The target is wheat (Triticum aestivum) eukaryotic translation initiation factor 4E-1.

Target sequence: MAEDTETRPASAGAEEREEGEIADDGDGSSAAAAGRITAHPLENAWTFWFDNPQGKSRQVAWGSTIHPIHTFSTVEDFWGLYNNIHNPSKLNVGADFHCFKNKIEPKWEDPICANGGKWTISCGRGKSDTFWLHTLLAMIGEQFDFGDEICGAVVSVRQKQERVAIWTKNAANEAAQISIGKQWKEFLDYKDSIGFIVHEDAKRSDKGPKNRYTV

Starting binder: NKDRKMYTIFYLMAYMKDENLEELLKLISGGNKDFIKEFKKVIEKLRKAIKEGASDKELLKYLKKLKKITEKYGSLGDVKEFFYNFINR

Predicted starting complex, target first:
């Protein structure tokens, strides 16, 4: 809808960091990189993924396919991405966003995720936007003591509820998982108890797996 | 090294939209109006300095001010936990 307006000619030509900056720097490509163009690095590189279930309506595309959207490793690149995608409250039912450390696929079959699990919080429809953003900030800002255990985070939009999850590498590492779960609750001021589910247990259970840990 | 992680989160916060920043500050401070007011004042100066291409030294000045505010209000439970976890690894 907003696309029918024509950002075309003027925005195409005038986009970049403009005019004033270039004129002031003289030759901007080398000197400016030292102080202002140099991005502020994150500790890790992360890849943002989107999964939108279209196969529900047709017989062709069997199975869900997730799509990488962008890999970022700076503060500026993260906000350039985040400010240009929908919040979870705007997604279709069934859709997921994933934000995982670069080179880790957001699938339990990924070797790094295979022996891991996830902490999950649930909330009502339209209520995950803040939880999602605060989770992303805590994760990419390295606020977790056991951040090396973290694979990534997922927000899932479903018909009756929304969920945010943190995926971790080593489900058997109880100290790391408990620390992550407790810190996550503090970061979000989340009052209800949360459960940690081992990916392998989820695969083997018909009725939904039991929590390996609870905090 | 601890300061680097804390400064990274301050940079992340400087790029937040105002309503999101306000909500986060309320969350971590339990709604403490003095903390929110002081923190936002320095965030606005940091935002302006970033937009104007200020030197790394000037940016660091504002990051250090944000650290001092965090320490000043560190006796508030959530403020201490939110930022001081970076310090202790």

Nothing here has been measured: every structure and every effect on binding is a model's prediction.

## Step 1: positions 27, 85 and 86

We begin with three binder substitutions: L to I at position 27, N to E at 85 and F to L at 86. L27 rests on target L188 and D189, N85 grazes the patch around target D145, and F86 lies against target E142 and Q143.

All told, this variant is predicted to bind more weakly, so we keep the starting design. No reliable pose emerges, and we cannot single out a culprit.

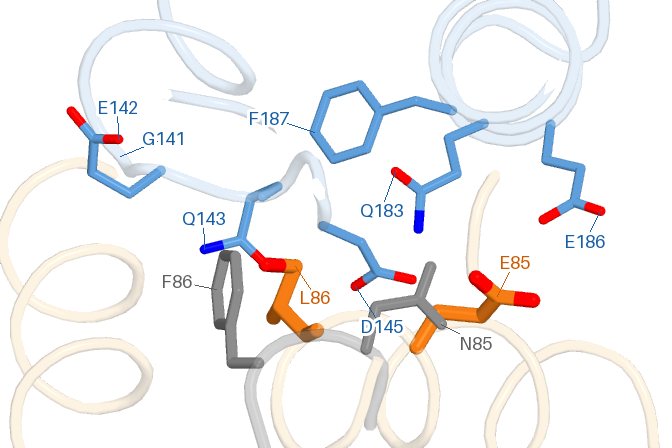
F to L at 86 and N to E at 85 near target E142, Q143 and D145, with old side chains gray, new ones orange and target residues blue. Dashes in these pictures mark polar contacts in a single prediction; the description keeps to bonds found in a majority of the models.

## Step 2: position 9

Next is I to T at position 9, in the first helix, where isoleucine touches target L137 and Q143. With threonine installed, we expect a far inferior binder, and we leave it behind. Its placement is uncertain, but a smaller, polar side chain plausibly covers the greasy L137 poorly.

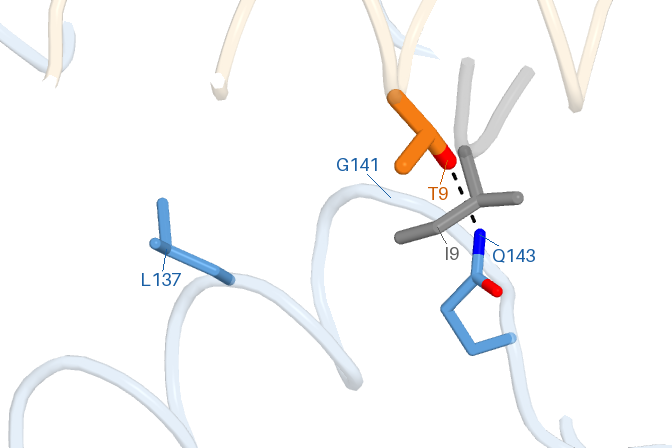
I to T at position 9, beside target L137, G141 and Q143.

## Step 3: positions 9, 78 and 86

Now take I to L at position 9, D to N at 78 and F to L at 86. I9 and F86 share target Q143, while D78, in a loop, has no lasting partner.

This variant is predicted to bind far better and becomes the current lead. Both leucines meet Q143, the pose shifts, and binder K80 gains a salt bridge to target D189. That pairing may help, though the credit belongs to the three substitutions together.

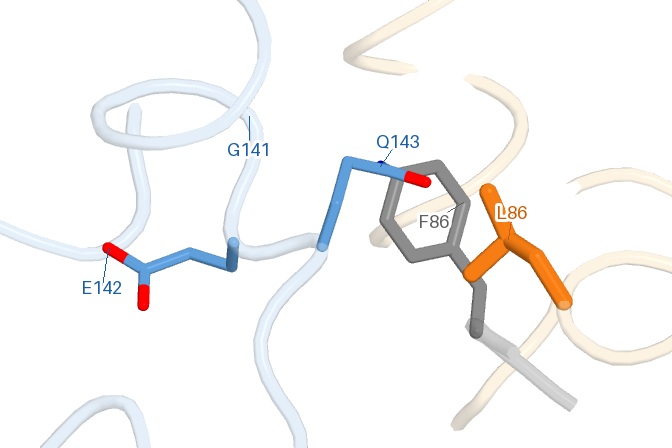
F to L at position 86, beside target G141, E142 and Q143.

## Step 4: position 24

In the second helix, L24 leans on target H134. Consider L to H at position 24, which improves modelled binding and is carried forward. The histidine only brushes target H134 and L137, so its contacts don't explain the gain; an accompanying shift in pose might.

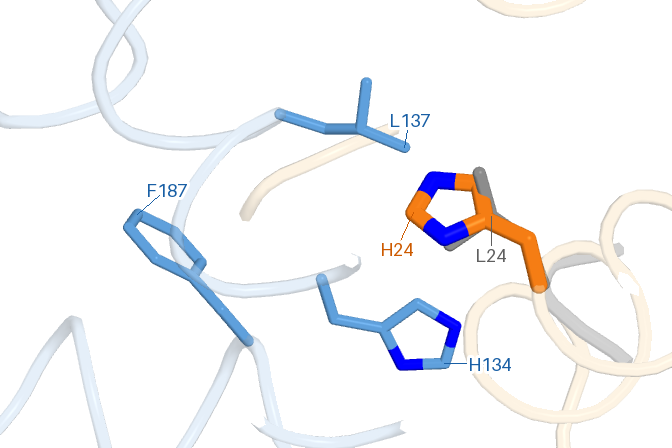
L to H at position 24, with target H134, L137 and F187.

## Step 5: positions 11, 27 and 82

The binder is altered by Y to T at position 11, L to I at 27 and F to H at 82. On the target, Y11 touches V75 and hydrogen-bonds to H40, L27 meets H134 and D189, and F82 covers E186 and F187.

Its predicted grip loosens, and the current lead stands. T11 lacks the hydrogen bond, H82 finds no steady partner, and the binder's K80 salt bridge disappears. Any of these losses could matter.

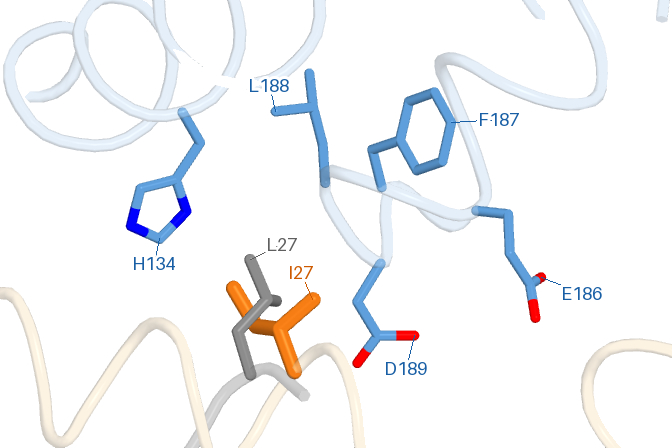
L to I at position 27, near target H134, L188 and D189.

## Step 6: position 75

Here we have S to E at position 75, in the fourth helix, where serine makes no steady contact. What this does to computed binding is reduce it sharply, so we drop it. Glutamate finds no partner either, but the binder moves, separating its K80 from target D189 and its F82 from target E186. The damage seems indirect.

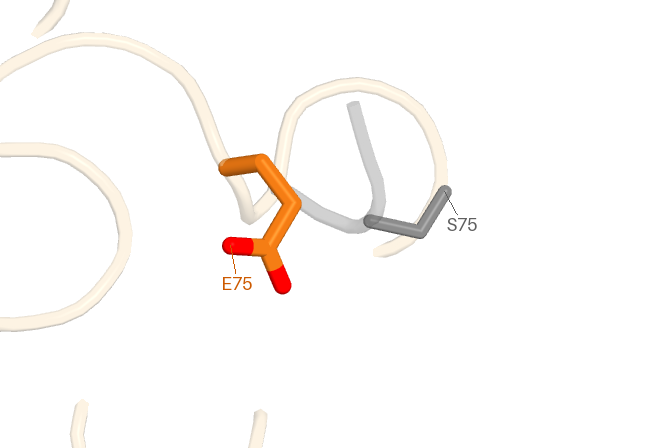
S to E at position 75, with the old binder overlaid on the new pose and no target residue near enough to draw.

## Step 7: positions 8, 15 and 16

This step combines T to I at position 8, Y to H at 15 and M to E at 16. T8 skims target L42, Y15 spans target V75, E76 and W79, and M16 touches target W79 and L137.

Overall, the variant is expected to bind more weakly and is set aside. I8 settles against L42, but H15 keeps only W79, losing tyrosine's hydrogen bond to E76. E16 puts a charge against hydrophobic side chains. Either of those changes could be costly.

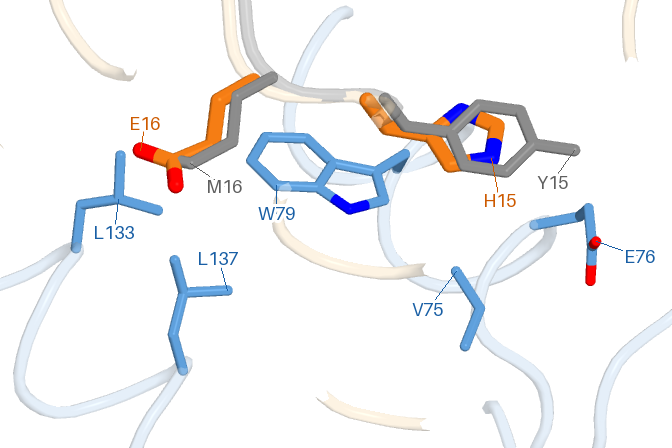
Y to H at 15 and M to E at 16, with target V75, E76, W79 and L137.

## Step 8: position 17

We turn to K to L at position 17, a loop residue that just reaches target N83. With leucine installed, the model gives us an inferior binder, so lysine stays. The local contact remains faint, but binder R4 loses its salt bridge to target E43 as the pose shifts, which may be the cost.

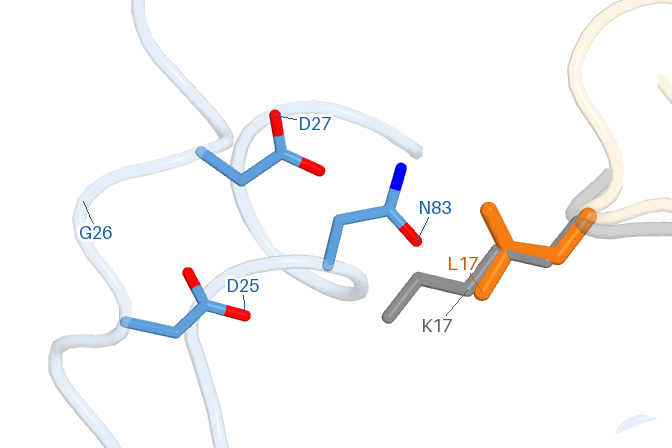
K to L at position 17, near target D25, G26, D27 and N83.

## Step 9: position 81

Next comes E to M at position 81, in the fifth helix, where glutamate grazes target E186. This variant binds worse, the model predicts, and is not kept. Removing an acid near another acid sounds helpful, but methionine makes no lasting contact. The shifted binder also loses the hydrogen bond from its Y11 to target H40, a possible contributor.

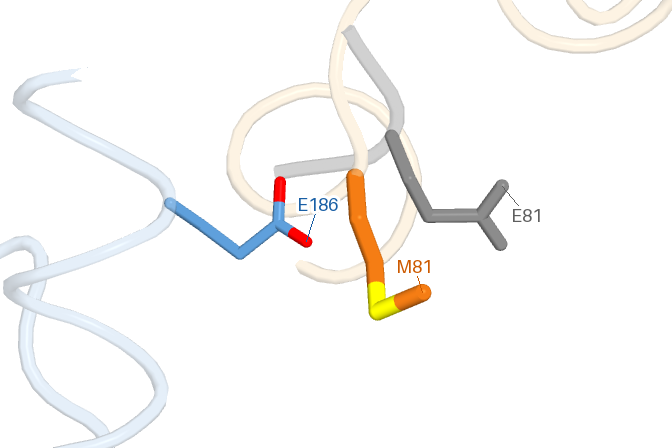
E to M at position 81, beside target E186.

## Step 10: position 82

Next door, binder F82 lies against target E186 and F187. Consider F to W at position 82, which improves predicted binding and joins the current lead. Tryptophan keeps both contacts and adds a hydrogen bond to the backbone of E186. Its broad ring and NH donor likely suit this patch; the smaller histidine, tried with other substitutions, did not hold on here.

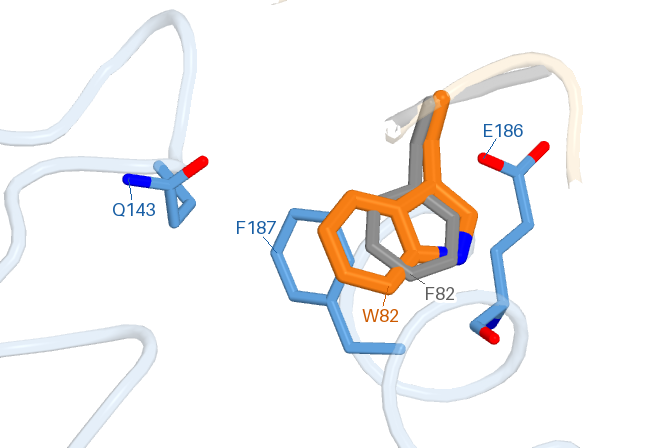
F to W at position 82, near target Q143, E186 and F187, with the old binder overlaid on the new pose.

## Step 11: position 11

The binder now takes Y to Q at position 11, where tyrosine touches target H40 and V75. Its modelled grip is thereby loosened, and tyrosine stays. Glutamine preserves both contacts, including the hydrogen bond to H40. However, the pose shifts, and binder Y15 and E23 lose their hydrogen bonds to target E76 and T130, so the penalty may arise there.

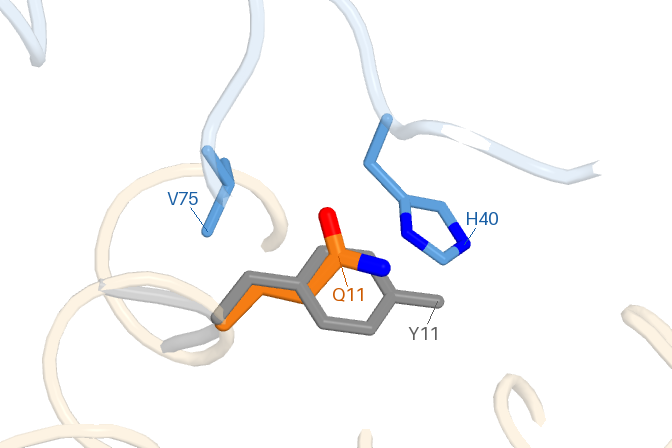
Y to Q at position 11, beside target H40 and V75, with the old binder overlaid on the new pose.

## Step 12: positions 50, 59 and 60

In the third and fourth helices, take I to L at position 50 and L to K at both 59 and 60. I50 brushes target I37, L59 brushes target H40, and L60 has no steady partner.

All told, this variant is predicted to bind more strongly, and we carry all three forward. K59 lies along H40 and hydrogen-bonds to it, while L50 hardly touches the target and K60 stays free. The long, polar K59 is a plausible contributor, but it is never tested alone.

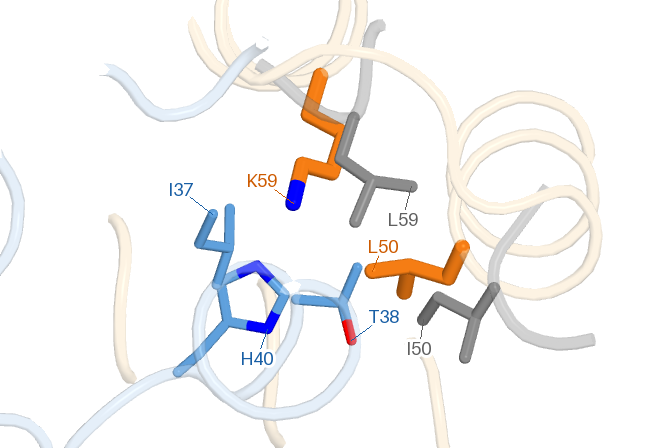
L to K at 59 and I to L at 50, with target I37, T38 and H40.

## Step 13: position 17

Back in the loop, we try K to E at position 17, where lysine skims target N83. With glutamate installed, we expect a roughly equivalent binder, and the current lead holds. The contact stays marginal, perhaps explaining why reversing the charge matters so little.

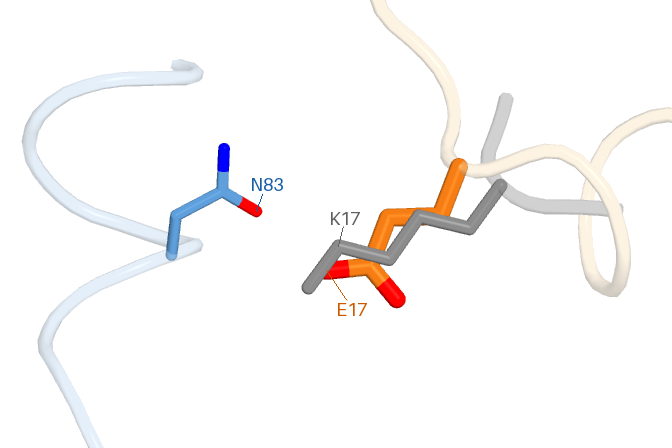
K to E at position 17, beside target N83.

## Step 14: position 24

Now H to L at position 24 restores the original residue. By this point, the histidine rests on target H134 and hydrogen-bonds to it. The variant is predicted to bind slightly better and becomes the current lead. Leucine keeps the packing without the bond. Since step 4 favored the opposite swap, the preference probably depends on the surrounding design.

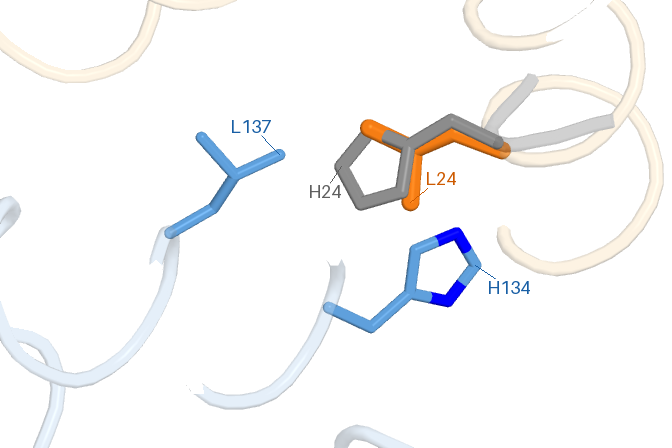
H to L at position 24, with target H134 and L137.

## Step 15: position 11

Binder Y11 now touches target H40 and V75 without a hydrogen bond. Consider Y to L at position 11, which leaves computed binding about the same and is not adopted. Leucine reaches both residues, suggesting that nonpolar bulk can do the job here.

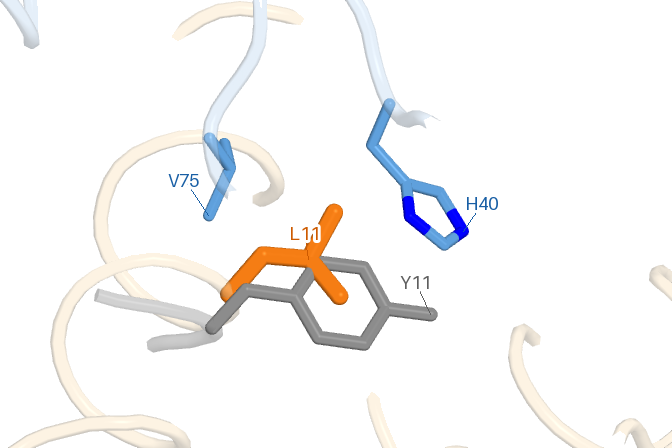
Y to L at position 11, beside target H40 and V75.

## Step 16: position 27

The binder is altered by L to I at position 27 alone, where leucine sits against target D189. Its predicted grip is essentially unchanged, so leucine stays. Isoleucine makes the same contact, hinting that its companions caused the losses in steps 1 and 5, although those backgrounds differ.

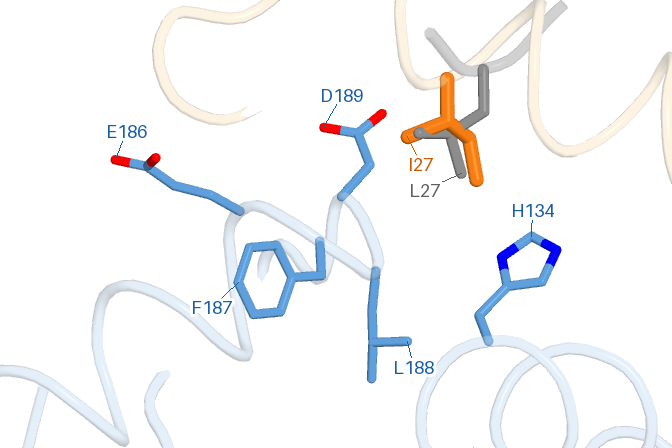
L to I at position 27, near target H134, L188 and D189.

## Step 17: position 16

Take M to V at position 16, where methionine spans target W79 and L137. What this does to modelled binding is essentially nothing, and we retain methionine. Valine gives up L137 but keeps a nonpolar contact with W79, which may be enough.

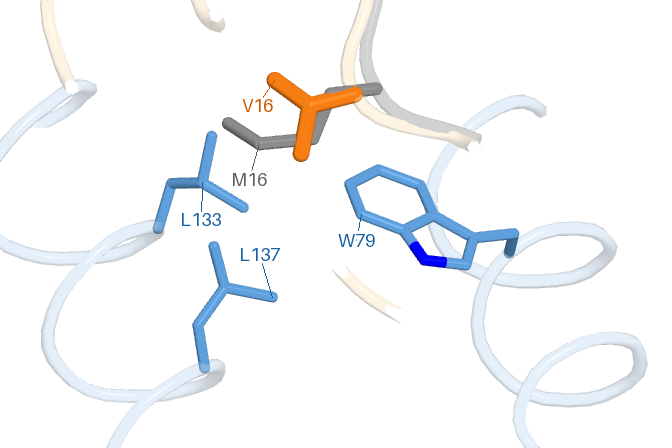
M to V at position 16, with target W79, L133 and L137.

## What this target wants

The best design is the one from step 14, predicted to bind far better than the start. It differs by carrying L9, L50, K59, K60, N78, W82 and L86.

Final binder: NKDRKMYTLFYLMAYMKDENLEELLKLISGGNKDFIKEFKKVIEKLRKALKEGASDKEKKKYLKKLKKITEKYGSLGNVKEWFYNLINR

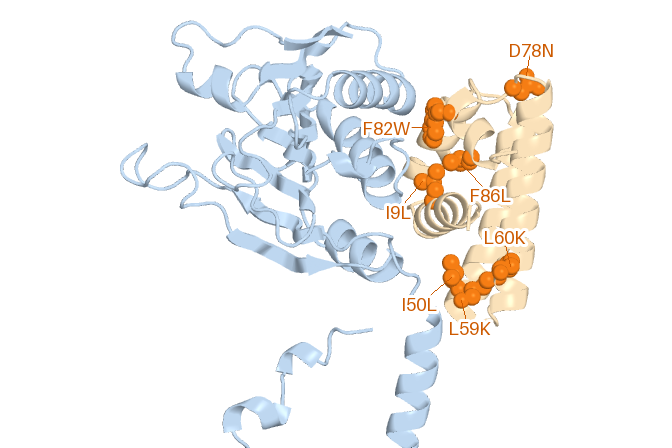
The final complex, with the target pale blue, the binder pale orange and side chains that differ from the start as orange spheres.

The predictions favor a hydrophobic center, with binder L12, Y15 and M16 covering target V75, W79, L137 and I140, and Y15 hydrogen-bonding to target E76. Around it, they accept tyrosine or leucine at binder position 11, methionine or valine at 16, and leucine or isoleucine at 27. They favor an aliphatic residue at 9, tryptophan at 82 against target E186 and F187, and, narrowly in this background, leucine at 24.

Polar contacts complete the modelled interface. Binder R4 and K80 pair with target E43 and D189, while binder E23 and K59 hydrogen-bond to target T130 and H40, though none of these positions is varied alone.

The predictions discourage threonine at binder position 9 and glutamine at 11. They also disfavor leucine at 17, glutamate at 75 and methionine at 81, where residues that scarcely meet the target still appear to change how the whole binder sits.